Shaping a nanobody against a PIN domain protein

The site on this target, a PIN domain-containing protein from the TACK group, posed a mixed chemical problem. Its largely helical surface set oily leucines beside acidic side chains, so a binder had to cover nonpolar patches while accommodating charges that are costly to take out of water.

Target sequence: MSLILIDTNVFLELLLGRKRAEECERLLDLVSKGEIEAVVTHFSVHALEAILKDSEALILLLRNIQYSSGLYVYSTDLTEEEAIAIVSQKMGRDFDDSLQYYVAKKLGAECIVSFDKHFDGLDIPRVEPKHILERTRKR

Starting nanobody: QLQLVESGGGLVQAGGSLRLSCTASGSFYRMGWFRQGPGKEREFVAYIRVFAGNTYYADSVKGRFTISRDNAKNTLYLQMNSLKSEDTAVYYCAASQFFEDDMVVWGKGTRVTVSS

Computed backbone of the complex, before any changes:
């Protein structure tokens, strides 16, 4: 199984208990056990920290990220972020989306797992958690 | 150690009510109740997503049972009303962590007997 990049909204779906929470939970369970290798950007982690006001939930989230065998956290540096901001401005793309795409390309991720259709049409496919789960079952 | 301790089981007549409690020693993302009747497989009863507050019920108990949590006491409750003989079972508290699909911590259970 090749590396996947997991976008912020997959974690949010789970945190907020939204209707797709179950497929996100199943995907993250496989990642936590090391059956799927995934990257999340530290940018996404900080976005989750800013949104999540419950300290108990935040502590649990950060602990689970740290102890997930298949989950790698990638941190961009300021040089990278400057380059991302320039590309974002030129292409009229959201900085957050541009950062996720940059990291996916840099690390050779096979896809971006996201519910955000703004990732459609890039040279890395966007898939939803259910599409990853379907492929894993067939193996 | 992460532990779940159930209480509140007992003998009750059909049509009666009981409230089960489950005290947790740590933090969990999901908590719920399962039950196992005589000669039956363990079955889902109800669960709650602790931080989001969403609740979910098996069809057989919907409208009769209510799951809730007291955050200050770290205690999960199951209010069981309009009890039937079919509700006779050992009731288990169960919980999972944030990135876990299945329940991974289980209590020892508390027995509920509903008599005619």
């Amino acid at each position: 199984m090749s590396l996947i990049l997991i976008d912020t909204n997959v974690f949010l779906e789970l945190l907020l208990g939204r209707k797709r929470a179950e497929e996100c939970e199943r995907l993250l369970d496989l990642v936590s056990k090391g059956e799927i290798e995934a990257v999340v950007t530290h940018f996404s982690v900080h976005a989750l920290e800013a949104i999540l006001k419950d300290s108990e939930a935040l502590i649990l989230l950060l602990r689970n990220i740290q102890y997930s065998s298949g989950l790698y956290v990638y941190s961009t540096d300021l040089t990278e972020e400057e380059a991302i901001a320039i590309v974002s401005q030129k292409m009229g793309r959201d900085f957050d989306d541009s950062l996720q795409y940059y990291v996916a390309k840099k690390l050779g991720a096979e896809c971006i797992v996201s519910f955000d259709k703004h990732f459609d049409g890039l040279d890395i496919p966007r898939v939803e958690p259910k599409h990853i789960l379907e492929r894993t079952r067939k193996r | 150690q992460l532990q779940l301790v159930e209480s509140g089981g007992g003998l009750v007549q059909a049509g009666g009510s009981l409230r089960l409690s489950c005290t947790a020693s740590g933090s969990f993302y999901r908590m719920g109740w399962f039950r196992q009747g005589p000669g039956k497989e363990r079955e889902f009863v109800a669960y709650i997503r602790v931080f989001a507050g969403n609740t979910y019920y098996a069809d057989s108990v919907k409208g009769r049972f209510t799951i809730s949590r007291d955050n200050a006491k770290n205690t999960l409750y199951l209010q069981m009303n309009s009890l039937k003989s079919e509700d006779t079972a050992v009731y288990y508290c169960a919980a999972s962590q944030f990135f876990e699909d299945d329940m991974v911590v289980w209590g020892k259970g508390t027995r509920v007997t509903v008599s005619s």

All structures and binding outcomes here were computed, not measured. Each trial altered the current lead, initially the starting nanobody, and only improvements were carried forward.

Trial 1. By the model's reckoning, Arg49Pro+Asn54Ser bound more weakly than the current lead. Binder Arg49 had formed a salt bridge with target Glu25, and Asn54 a hydrogen bond to the target's Gly17 backbone. The variant could not be placed reliably, but proline's lack of charge was a plausible cause.

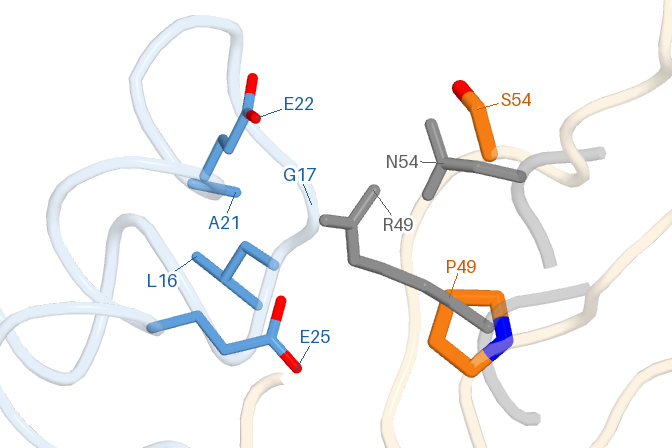
Arg49Pro+Asn54Ser near target Gly17 and Glu25, with old side chains gray, new ones orange and target residues blue. Only one of the repeated predictions is pictured each time, with dashes for its possible hydrogen bonds; some don't hold up in repeat predictions, and the text doesn't count them.

Trial 2. With Arg30Pro+Arg49Lys+Ala52Leu+Asp101Lys, predicted binding diminished. Both binder arginines had paired with target Glu25, while Ala52 touched target Leu16 and Asp101 lay against target Arg26 and Asp29. No dependable structure emerged; proline may have cost a salt bridge and distorted the backbone.

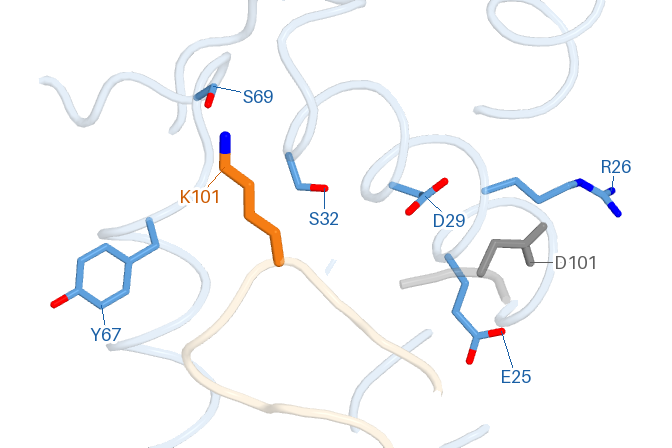
Asp101Lys, laid onto the earlier design's pose, near target Glu25, Arg26 and Asp29.

Trial 3. Following Ser27Asn+Tyr29Phe, modelled binding was reduced. Binder Ser27 had hydrogen-bonded to target Glu56, and Tyr29 to target Glu25 and the Leu14 backbone. The new arrangement was uncertain, although phenylalanine's missing hydroxyl offered one explanation.

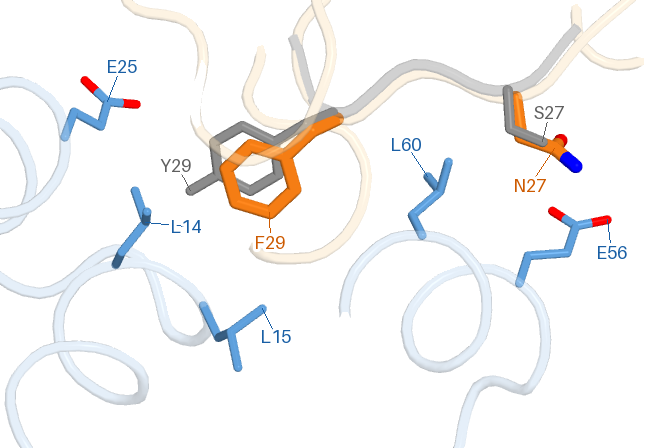
Ser27Asn+Tyr29Phe near target Leu14, Glu25 and Glu56.

Trial 4. Engineered into the current lead, Arg49His+Phe51Tyr loosened predicted binding. Binder Phe51 had rested against target Asp54, Glu56, Ala57 and Leu60. The new contacts were unresolved, but histidine, shorter and mostly neutral, probably could not replace arginine opposite target Glu25.

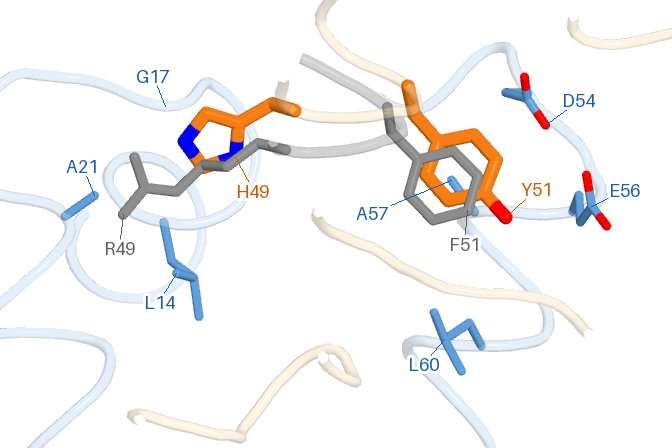
Arg49His+Phe51Tyr near target Asp54, Glu56, Ala57 and Leu60.

Trial 5. The model rated Asp101Ala a stronger binder, and it became the current lead. Binder Asp101 had held a negative charge close to target Glu25. Alanine kept the packing against target Arg26 and Asp29, so the gain probably came from relieving repulsion.

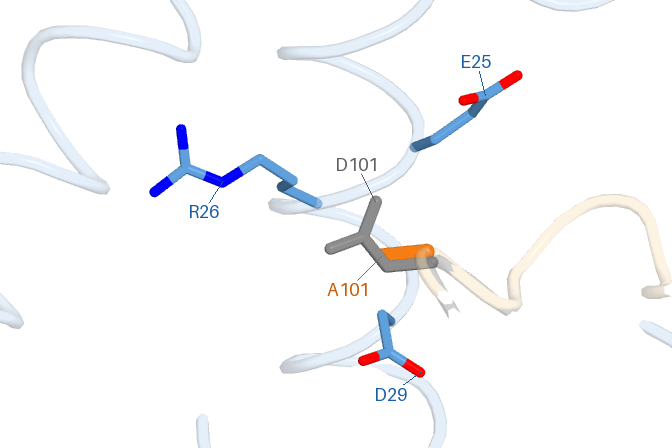
Asp101Ala beside target Glu25, Arg26 and Asp29.

Trial 6. With Ser27Thr+Arg49Glu, computed binding diminished sharply. The old residues had bonded to target Glu56 and Glu25, respectively. No trustworthy pose was found, but reversing the charge at binder position 49 likely turned attraction into repulsion.

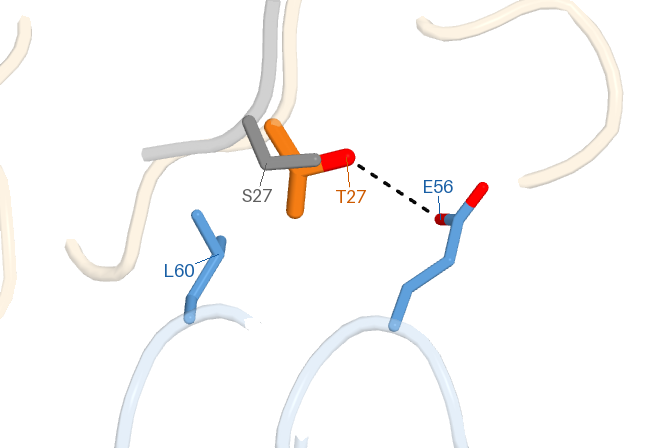
Ser27Thr beside target Glu56 and Leu60.

Trial 7. Following Phe99Tyr, predicted binding was reduced. Binder Phe99 had nestled among target Phe11, Leu28, Leu61, Asn64 and Ile65. Tyrosine's placement remained unclear; this mostly nonpolar pocket may have offered its hydroxyl too little room or no partner.

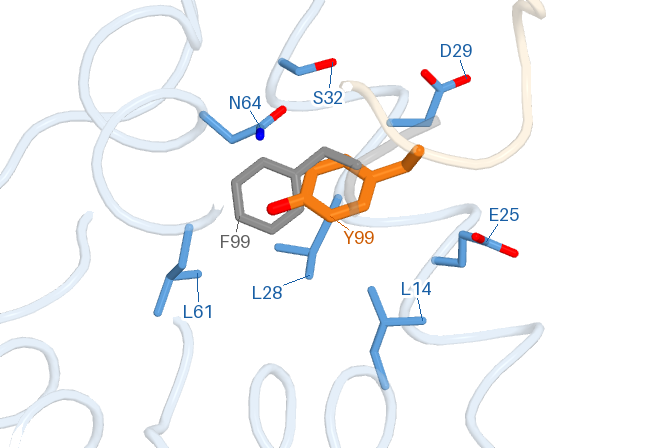
Phe99Tyr near target Leu28, Leu61 and Asn64.

Trial 8. Introducing Asn54His+Tyr56Gln loosened modelled binding. Histidine only grazed target Gly17, losing asparagine's hydrogen bond to that backbone, and glutamine gave up tyrosine's faint contact there. These losses apparently outweighed new packing between binder Phe99 and target Leu14.

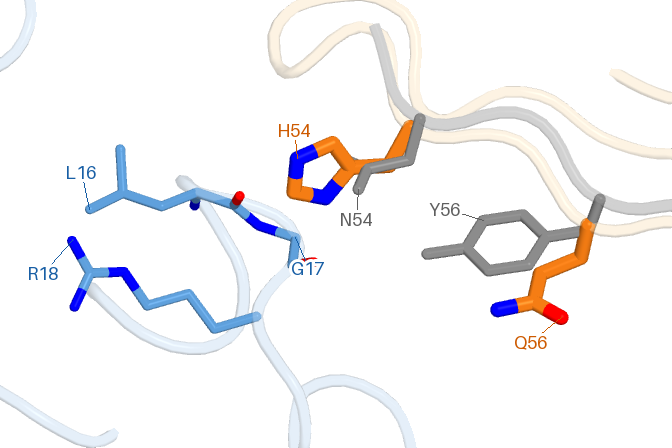
Asn54His+Tyr56Gln beside target Leu16, Gly17 and Arg18.

Trial 9. By the model's reckoning, Arg30Lys+Ala52Val bound more strongly, and both changes were kept. Lysine preserved the salt bridge to target Glu25, and valine still touched target Leu16. Target Leu14 exchanged binder Phe98 for Phe99 as a neighbour, but the contacts did not clearly explain the gain.

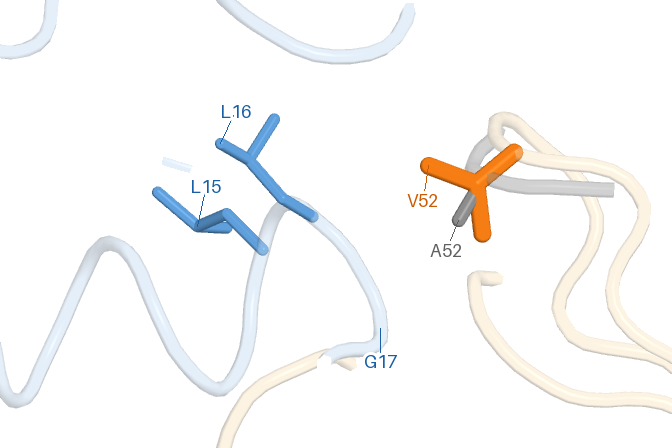
Ala52Val beside target Leu15, Leu16 and Gly17.

Trial 10. With Ser27Thr+Tyr47Pro+Asn54Phe+Tyr56Arg, predicted binding fell steeply. Binder Ser27, Tyr47 and Asn54 had hydrogen-bonded to target Glu56, Glu22 and Gly17, respectively, while Tyr56 brushed that glycine. The model settled on no arrangement, perhaps because several polar contacts were disturbed together.

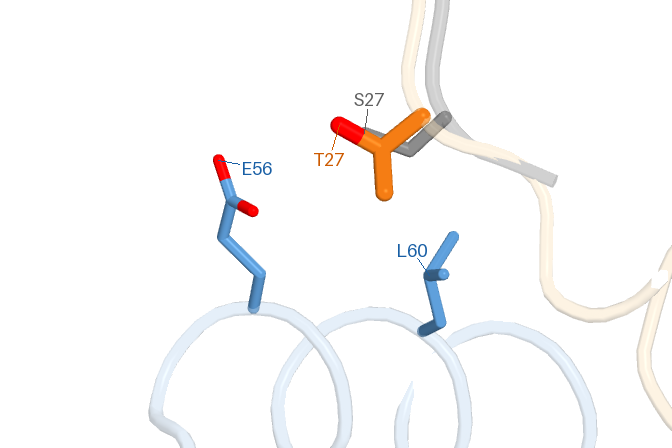
Ser27Thr near target Glu56 and Leu60.

Trial 11. Following Tyr29Asp+Gln97Gly+Phe98Tyr+Ala101Val, computed binding was enhanced, giving a new current lead. Binder Val101 added packing against target Glu25 and a backbone hydrogen bond to target Asp29, while Tyr98 made one to target Asn64. These gains may have outweighed the apparent costs: binder Asp29 left target Leu14 and brought like charge near target Glu25, and binder positions 51 and 97 lost touch with target Leu60.

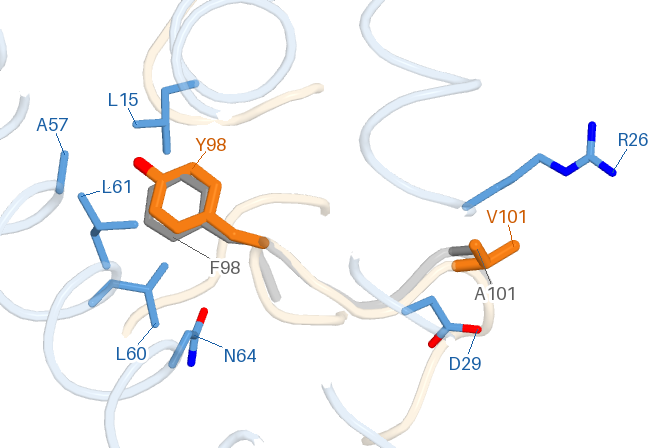
Phe98Tyr+Ala101Val near target Leu15, Arg26, Asp29 and Asn64.

Trial 12. Engineered into the current lead, Ser27Asn+Phe51Gly greatly loosened predicted binding. Asparagine touched target Glu56 without serine's hydrogen bond. Glycine, having no side chain, lost the ring's packing against target Asp54, Glu56 and Ala57. Either loss could have mattered.

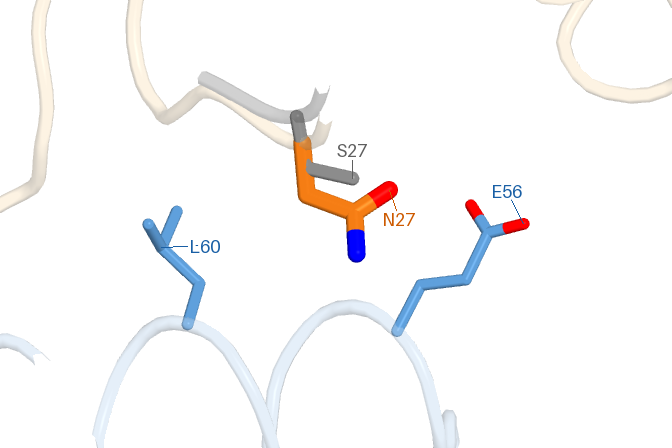
Ser27Asn beside target Glu56 and Leu60.

Trial 13. The model rated Val52Ser+Glu100Lys+Val101Ala+Met103Phe a far weaker binder. Binder Ala101 no longer reached target Glu25 and Arg26, and Tyr98 lost its backbone hydrogen bond to target Asn64. A new bond from Lys100 to target Ser32 apparently could not compensate. Serine still touched target Leu16, and binder position 103 made no lasting contact.

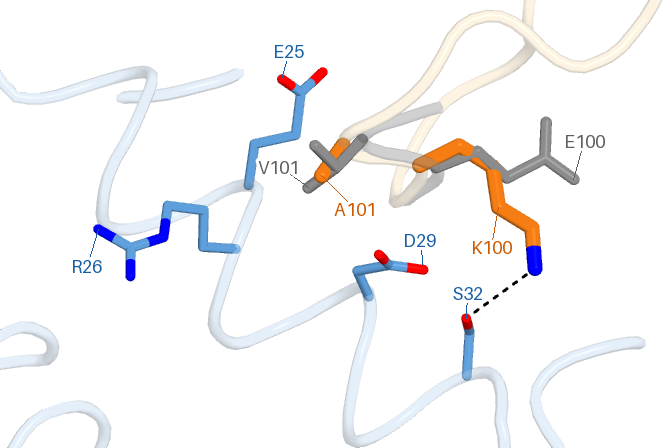
Glu100Lys+Val101Ala near target Glu25, Arg26, Asp29 and Ser32.

Trial 14. With Arg49Ile+Gly97Asn, modelled binding diminished greatly. Binder Gly97 had only skimmed target Asn64, whereas Arg49 had supplied a salt bridge to target Glu25 that isoleucine cannot form. That made the arginine's removal the likelier cause, though no reliable structure supported this.

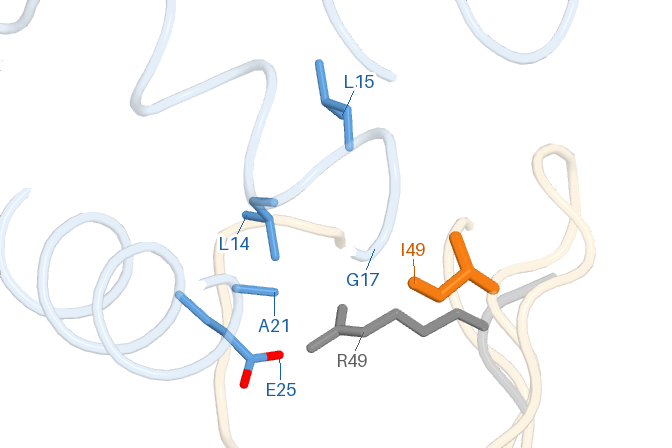
Arg49Ile near target Leu14, Ala21 and Glu25.

Trial 15. Following Asp29Tyr+Val52Ala, predicted binding was enhanced, and these two starting residues rejoined the current lead. Tyrosine removed a negative charge near target Glu25, packed against target Leu14 and Leu15, and hydrogen-bonded to their backbones. Binder Tyr98 also gained a bond to the target's Ala57 backbone. Alanine simply maintained contact with target Leu16, although neither change was tested alone.

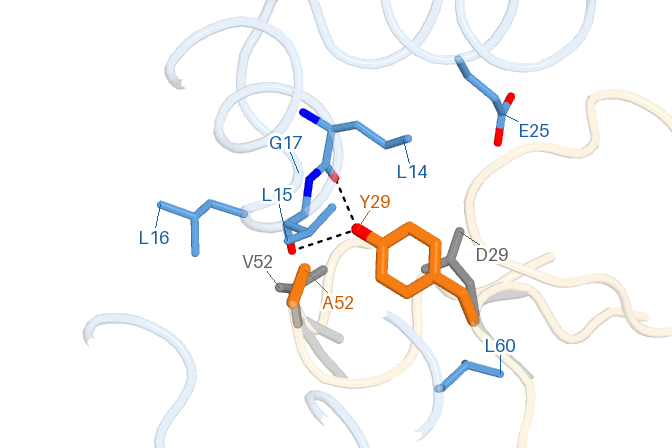
Asp29Tyr+Val52Ala near target Leu14, Leu15, Leu16 and Glu25.

Trial 16. Introducing Phe99Ile greatly loosened computed binding. Isoleucine kept contact with target Leu14, Leu28 and Asn64 but missed Phe11 and Ile65, and binder Tyr29 lost its hydrogen bonds to the target backbone. The pocket seemed to need the ring's reach and shape as well as its nonpolar character.

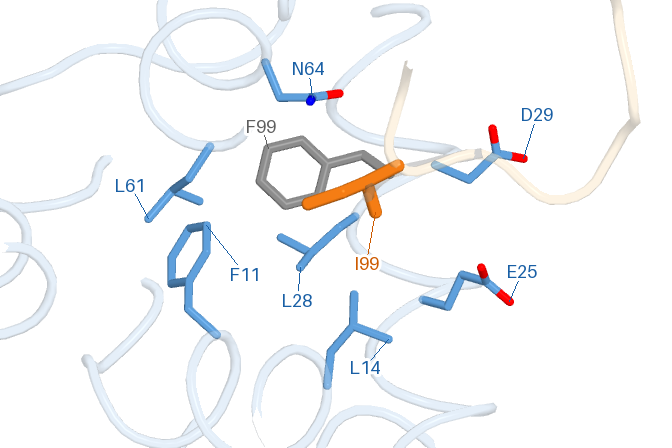
Phe99Ile near target Phe11, Leu14, Leu28 and Asn64.

Trial 17. By the model's reckoning, Asn54Arg+Phe99Arg bound far more weakly. The changes replaced both the asparagine bonded to target Gly17 and the ring in the target's nonpolar pocket. The complex could not be modelled with confidence, but burying arginine's charge there would probably be costly.

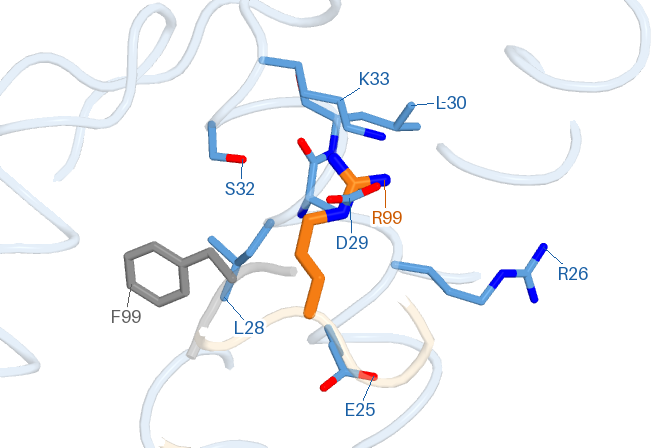
Phe99Arg, laid onto the earlier design's pose, near target Glu25, Leu28 and Ser32.

Trial 18. With Glu100Gln, predicted binding was about the same, and the current lead stayed. Both side chains only brushed target Glu25 and Asp29, suggesting that this peripheral charge mattered little. Binder Val101 lost its backbone hydrogen bond to target Asp29 without evident penalty.

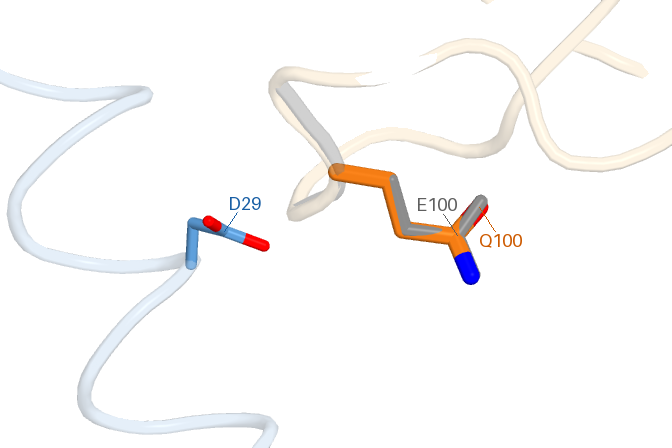
Glu100Gln beside target Asp29.

The best design overall came from trial 15 and differed from the start by Arg30Lys+Gln97Gly+Phe98Tyr+Asp101Val. It was predicted to bind far better than the start, through a confidently modelled interface.

Final nanobody: QLQLVESGGGLVQAGGSLRLSCTASGSFYKMGWFRQGPGKEREFVAYIRVFAGNTYYADSVKGRFTISRDNAKNTLYLQMNSLKSEDTAVYYCAASGYFEVDMVVWGKGTRVTVSS

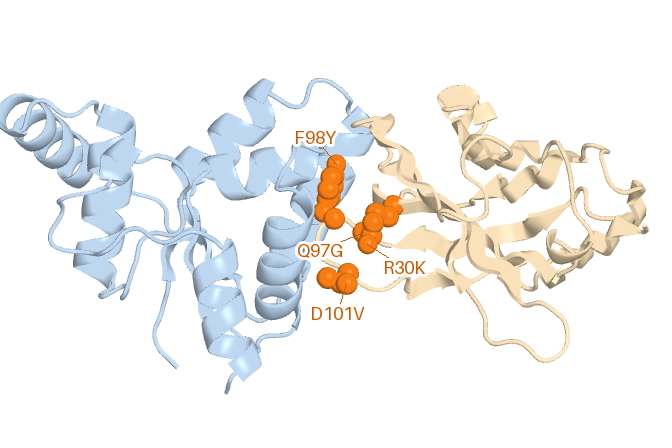
The final complex, with the target pale blue, the binder pale orange and side chains that differ from the start as orange spheres.

The predictions favored a binder with an aromatic core: Phe99 in the pocket lined by target Phe11, Leu28 and Ile65, Tyr98 against target Leu15, Leu60 and Leu61, Tyr29 along target Leu14 and Leu15, and Phe51 over target Ala57. The evidence was clearest for Phe99, where tyrosine and isoleucine each fared worse alone.

Around that core, they favored positive side chains at binder positions 30 and 49 facing target Glu25, a small nonpolar residue at 101, and compact hydrogen-bonding residues, Ser27 and Asn54, for target Glu56 and Gly17. Every variant replacing binder Ser27, Arg49, Phe51 or Asn54 fared worse, although always with other changes present. On balance, the predictions argued against altering Phe99, giving up those polar partners, or placing acidic side chains close against target Glu25.